# Fitting a minibinder to a helical face of a DUF86 protein

The binder covered two helices and their connecting loop on a DUF86 domain-containing protein from Gammaproteobacteria. This surface had a hydrophobic middle, with lysines and glutamates around the rim. The structures and the effects of every replacement were computed, not measured.

Target sequence: MDDTYIFSLREHLAGLKSELQGLTEITEERVLSRYEYRASERTLQVLIEACIGIAKHWCYALNKVAPADAYSAFEKLSQQGVESVNEVPWRKIIGMRNALVHDYLNIEPEIIRAVIKKATYSALFDFAESGLNQLEKIFNR

Starting binder, 92 residues: GLSPRERFAQALDDLVERNGHMFDPDERRALEEYARKVKEVMAEKDDGSPAGLRLMDQGMDALIDAIVLLLSGKSADARRVMEDALERIRAN

Structure prediction before any mutation:
Amino acid sequence: MDDTYIFSLREHLAGLKSELQGLTEITEERVLSRYEYRASERTLQVLIEACIGIAKHWCYALNKVAPADAYSAFEKLSQQGVESVNEVPWRKIIGMRNALVHDYLNIEPEIIRAVIKKATYSALFDFAESGLNQLEKIFNR
Amino acid sequence: GLSPRERFAQALDDLVERNGHMFDPDERRALEEYARKVKEVMAEKDDGSPAGLRLMDQGMDALIDAIVLLLSGKSADARRVMEDALERIRAN
């Protein structure tokens, strides 16, 4: 839960970033295969879950109170002036993650393909990196 | 069995229904209104022609683009994309 945790999570995020950027590059030349499409869904889900986890740790580090749910963590960070939270519509992103987990048949594949092609997931990495930097500062005091 | 226009109408409605829960009520209403308007305009076109098929594709692409813009927090851009698509379809 300390420097080892933060280091491991940075390596994990770097792997997710490399995978999503590689998938985006593929879409510049051809349609994703069904395996590549499934990798897109899973990698986006894992990225969102990592962002939720970072938000919860960050909220707890600032307030010493566990947030009630994923959205309340982001809402609390926003109330405390964390600007990186405000660049992502987290209610909508959590909604997308819920569709990926609970209602796989309900999400339209063309939406996922467009998210990959346009690399709109980049804002999630920006949030995650900002959060890990702040957690590292708090832990090292 | 379904005609190209009927498949298009069903695909638009399915896309809004499957993804509408992710958005606030005003945004969902905007997506629903766009889907309704584009179906009305396409009912006045020859959907059996290559030009009609391209117009339906443009209408669908704009809805998908709008959804991705909403997921990126760009609500005004999403509305503009949908409005621009309706204008182009009406004009052709």

On binder helix 1, L15 and R18 met target E108, N19 lay against target I111, and M22 covered target G95 and M96. Binder F23, E27 and L71 converged on target K92. Along helix 3, I64, I67 and V68 rested on target E110, I111 and V115 respectively, while D65 paired with target K118. Each step began from the best design so far.

## Helix 1 and the adjoining loop

Step 1, N19H/F23E, was a large setback in predicted binding relative to the start. Binder N19 had rested on target I111 and F23 on target K92, but the variant could not be placed reliably. Glutamate can pair with a lysine's charge, yet it may have been a poor substitute for a ring against the lysine's hydrocarbon stem. N19H could also have contributed.

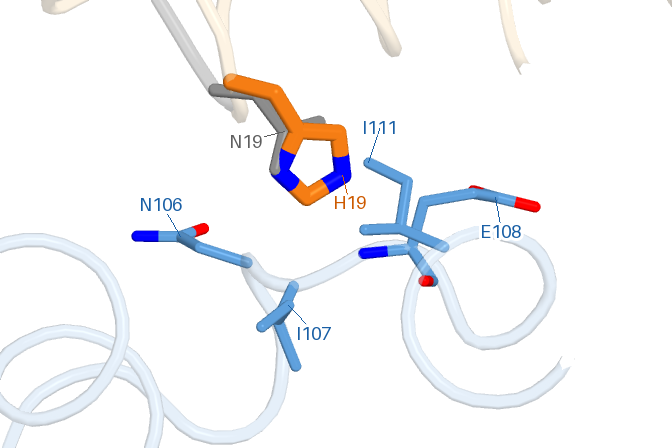
N19H laid onto the earlier pose near target I107, E108 and I111, with the old side chain gray, the new one orange and target residues blue. These views use one predicted model apiece and draw its polar contacts as dashes; the discussion ignores those that don't recur across predictions.

Step 2, R18K/H21F, made the predicted interaction stronger. Binder R18's salt bridge to target E108 dwindled to a glancing lysine contact. Where H21 had only brushed target G95 and A99, F21 settled onto G95, and binder V68 also gained target A114. Glycine leaves a helix surface open to a flat ring, which may have outweighed the lost salt bridge. Both replacements were carried forward.

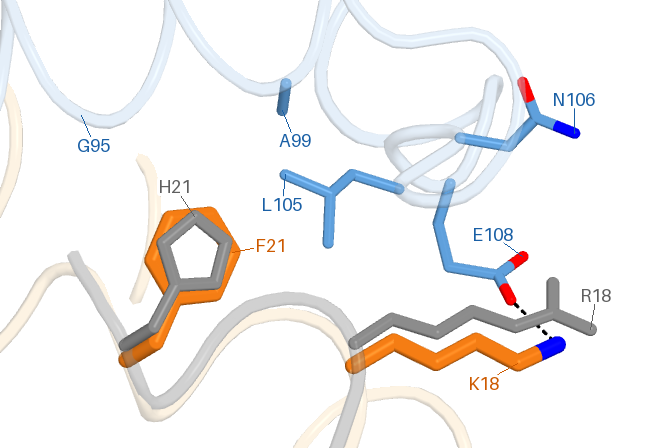
R18K/H21F beside target G95, A99 and E108.

## The end of helix 3 and the patch around target K92

With L70I/L71K in step 3, predicted affinity fell sharply against the best design so far. Binder L70 had only grazed target P89 and K92, whereas L71 had leaned on K92. No dependable binding pose remained. Putting one lysine against another plausibly exchanged hydrophobic contact for charge repulsion.

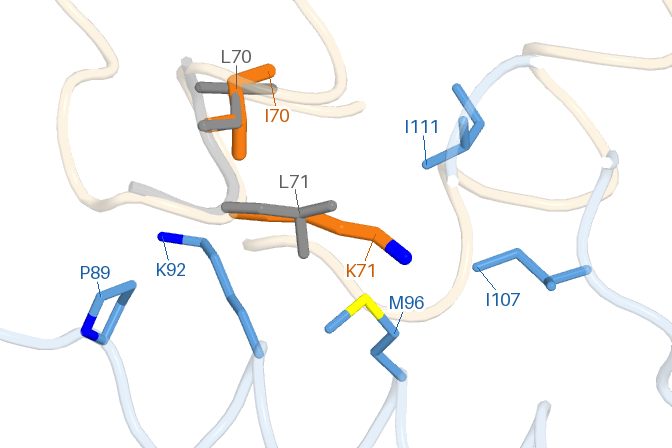
L70I/L71K laid onto the earlier pose, near target P89, K92 and M96.

In step 4, modelled binding with F23L/L70V/L71R worsened greatly. Binder F23 and L71 had both pressed against target K92, with L70 at the margin, and the new complex was too uncertain to read. Removing the ring while adding a positive charge may have undermined that patch from both sides.

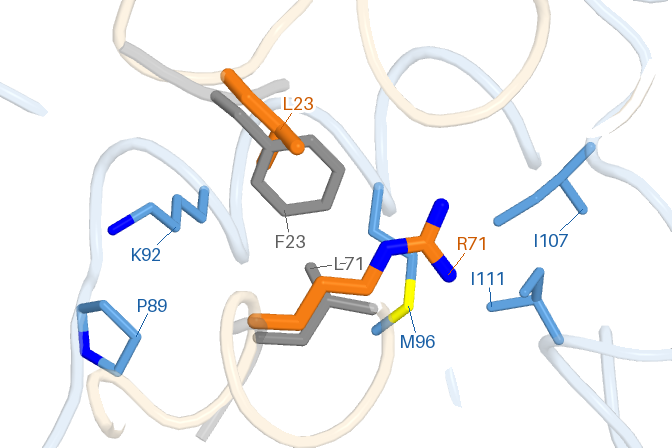
F23L and L71R on the earlier pose, around target K92 and M96.

The computed effect of N19K/E27Q/L71Y in step 5 was much weaker target engagement. Binder N19 had lightly touched target I107, E108 and I111, while E27 on helix 2 had formed a salt bridge to target K92 alongside binder L71. The variant had no trustworthy placement. Glutamine lacks the charge for that bridge, and tyrosine may have been too bulky for the leucine's space.

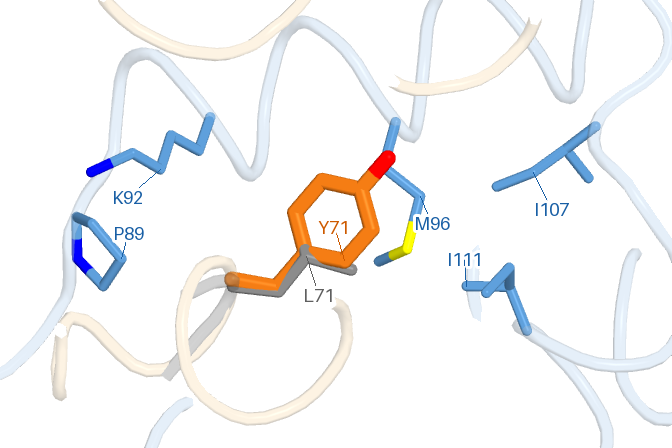
L71Y superimposed on the earlier pose, with target P89, K92 and M96.

Step 6, F21Y/L71Q, was a long way behind the best design so far in predicted binding. Binder F21 had covered target G95 and L71 had met target K92, but their successors could not be located with confidence. Glutamine puts a polar amide where leucine offers only hydrocarbon, which could be costly in a sheltered site.

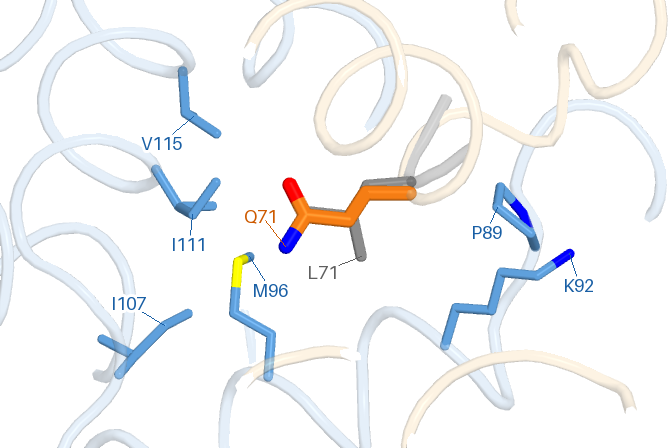
L71Q on the earlier pose, among target K92, M96 and I111.

Step 7, F23M/L71W, made the modelled interaction far weaker. Both original binder residues had lain against target K92, and the variant's docking was uncertain. Since both replacements were hydrophobic, the result suggested that shape mattered too: methionine lacks a flat face, and tryptophan needs much more room than leucine.

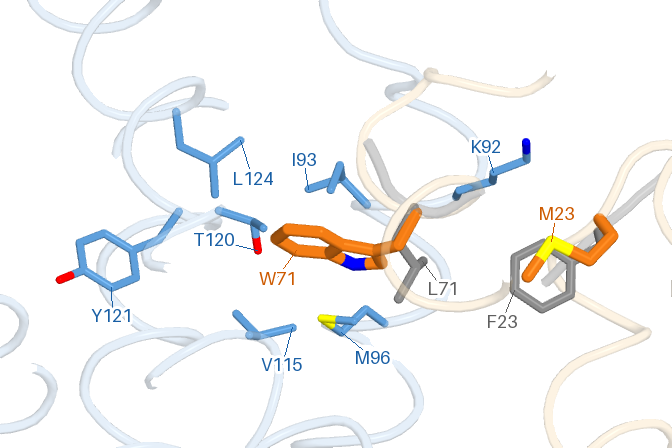
F23M/L71W with target K92, I93, M96 and V115.

With I64T/L71M/S72N in step 8, expected affinity dropped steeply. Binder I64 had rested on target E110 and L71 on target K92, while S72 had skimmed target P89 and T120. No reliable arrangement emerged. Methionine is usually a mild substitute for leucine, so the smaller, more polar threonine or the new asparagine may have shared the blame.

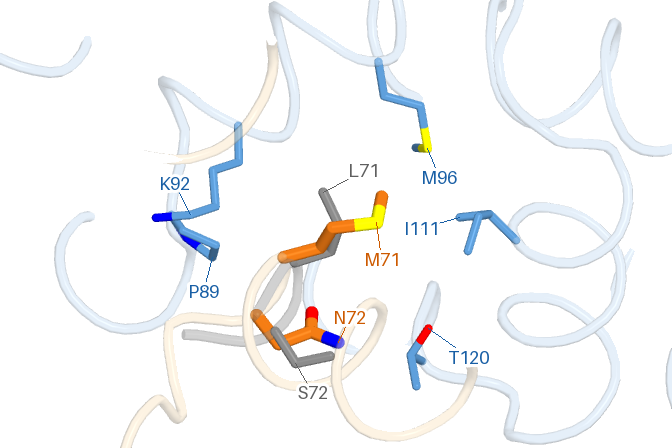
L71M and S72N near target P89, K92 and T120.

In step 9, predicted binding with F21N/V68Y/S72L deteriorated badly. Binder F21 had covered target G95, V68 had nestled among target A114, V115 and T120, and S72 had sat at the edge. The variant's contacts could not be established. Asparagine removed the ring, and tyrosine probably crowded a site that had accommodated valine.

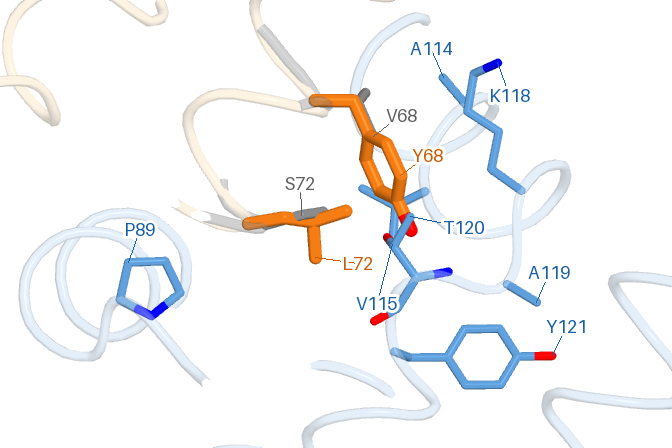
V68Y and S72L laid onto the earlier pose, beside target P89, A114, V115 and T120.

The effect of F21Y/F23Y/L71V in step 10 was plainly reduced engagement in the prediction. Binder Y21 kept target G95 and added A99, but Y23 only brushed target K92. V71 met target M96 in place of K92, and binder M22 lost target G95. Looser packing around K92 may explain the decline. Because F21Y was compatible with a defined pose here, L71Q became the likelier cause of trouble in step 6.

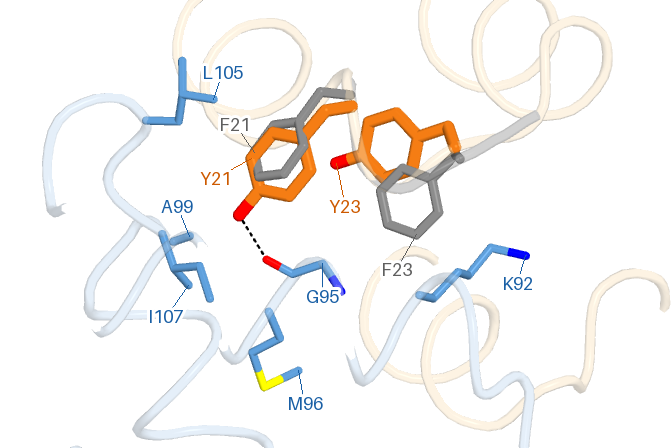
F21Y and F23Y against target K92, G95 and A99.

## Around target I111 and out to the rim

Step 11, L15V/V68A/L70I, was a major loss in predicted binding. Binder V15 kept target E108 but lost I111, and A68 kept target A114 while giving up V115 and T120. New packing appeared between binder I70, I64, D65 and S72 and target K92, I111, K118 and T120 respectively. Those additions apparently could not compensate for shortening two hydrophobic side chains.

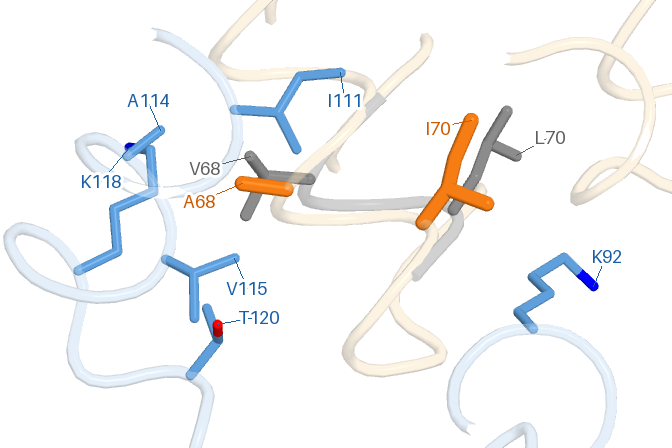
V68A and L70I with target K92, A114, V115 and T120.

Step 12, L15F/L71S, left the computed interaction much weaker than in the best design so far. Binder L15 had spanned target E108 and I111, and L71 had contacted target K92. The variant found no convincing pose. Serine may have left a gap at 71, while phenylalanine may have crowded position 15.

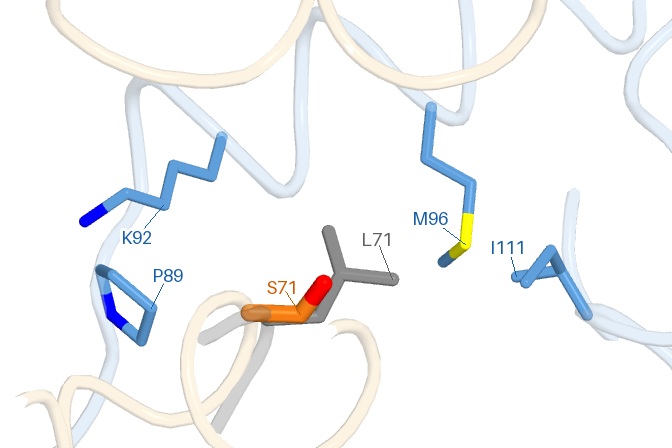
L71S on the earlier pose, near target P89, K92 and M96.

With D14Y/M22Q/I67Y in step 13, predicted affinity fell. Binder M22 had covered target G95, M96 and I107, whereas Q22 lay against target R91. Y14 grazed target L105 and E108 where D14 had made no lasting contact, and Y67 retained I67's contact with target I111. Withdrawing methionine from the hydrophobic middle seemed the likeliest cost, although it was not tested alone.

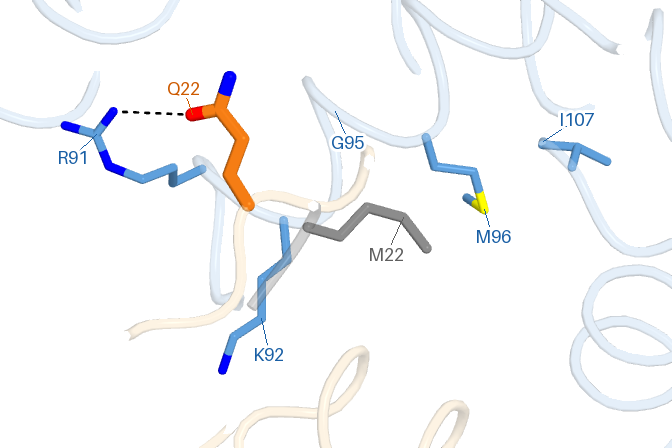
M22Q among target R91, G95, M96 and I107.

In step 14, modelled binding with D14S/F23E/E27D became far worse. Binder D14 had lacked a steady partner, but F23 and E27 had both held target K92. As with F23E in step 1, the resulting pose was unreliable. The ring was gone, and the shorter aspartate may have struggled to reach the lysine.

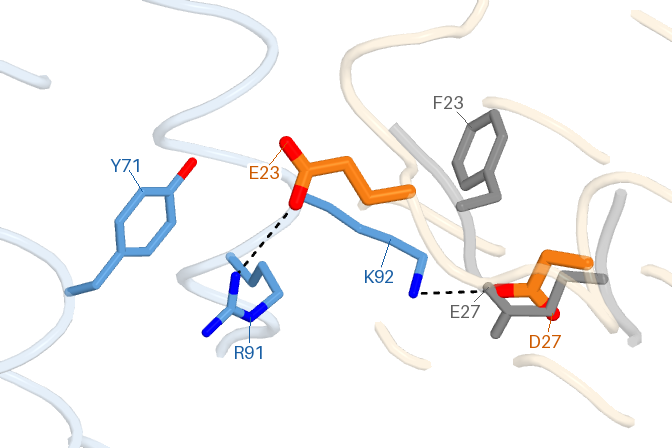
F23E and E27D beside target Y71, R91 and K92.

The predicted effect of L15I/D24E/A76D in step 15 was greatly improved target engagement. Binder I15 stayed on target E108 but no longer packed against I111, which binder I64 picked up. In the loop, E24 just reached target R91, where D24 had had no stable contact. Position 76 on helix 4 had no steady partner before or after.

A branched isoleucine may have adjusted the local fit, and the longer glutamate may have benefited from the arginine's charge. The contacts did not fully explain so large a gain, especially as I64 had also reached target I111 in step 11. All three replacements were carried forward.

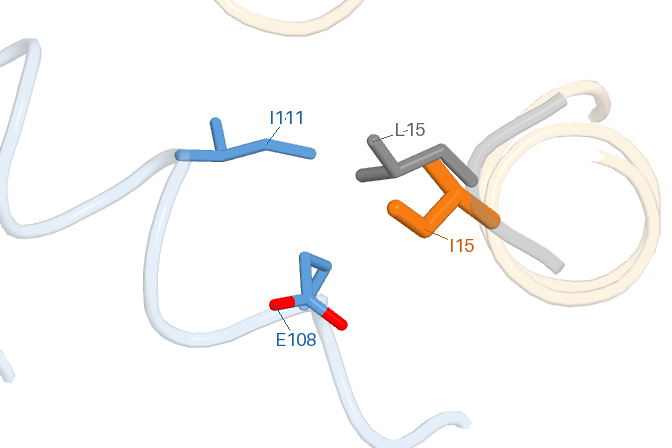
L15I next to target E108 and I111.

Step 16, E24A/I64L, was a large step backward in computed binding from the new best design so far. Binder A24 lost the light contact with target R91. L64 kept target E110 but lost I111, and binder V68 came off target V115. Moving the side chain's branch point may have unsettled helix 3, though removing the acid could also have mattered.

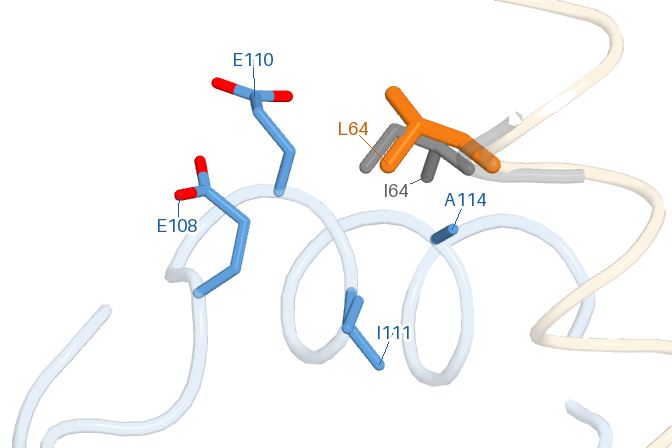
I64L with target E110, I111 and A114.

Step 17, I15Y/S72A, made the predicted interaction far weaker. Binder Y15 reached target I111 as well as E108, but binder N19 lost its hydrogen bond to the E108 backbone. A72 still brushed target E87 and P89, without serine's slight contact with T120. The larger ring may have gained its packing at the expense of that hydrogen bond.

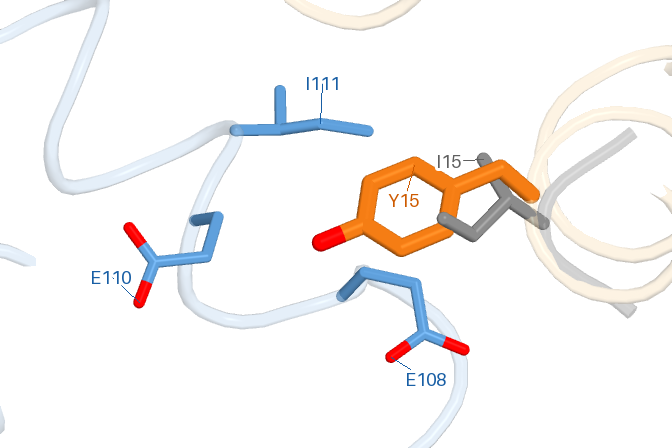
I15Y beside target E108, E110 and I111.

## The whole interface

The best design overall came from step 15. It carried L15I/R18K/H21F/D24E/A76D, had a confidently modelled interface, and was predicted to bind far better than the start.

Final binder: GLSPRERFAQALDDIVEKNGFMFEPDERRALEEYARKVKEVMAEKDDGSPAGLRLMDQGMDALIDAIVLLLSGKSDDARRVMEDALERIRAN

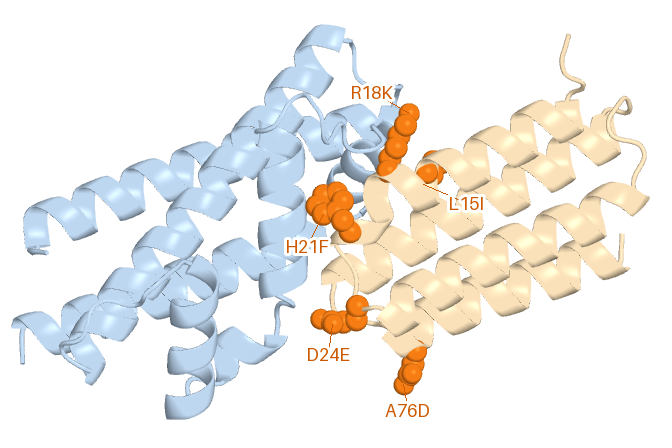
The final complex, with the target pale blue, the binder pale orange and side chains that differ from the start shown as orange spheres.

The predictions favored closely fitted hydrophobic side chains across the middle of the site. On helix 1, that meant an aromatic ring at binder position 21 over target G95 and A99, and methionine at 22 over target G95 and M96. Isoleucine at 15 lay against target E108, whose backbone formed a hydrogen bond with binder N19. On helix 3, the branched I64, I67 and V68 covered target E110, I111, A114 and V115.

At the rim, the favored designs surrounded target K92 with binder F23 and L71 for packing and E27 for charge, and paired binder D65 with target K118. Glutamate at binder position 24, near target R91, may have helped.

Because replacements always came in groups, preferences at single positions remained inferences. Still, every variant that replaced binder F23 or L71 fared worse. The predictions also disfavored combinations with a polar residue at 22, an aromatic at 15, threonine or leucine at 64, or a side chain much larger or smaller than valine at 68.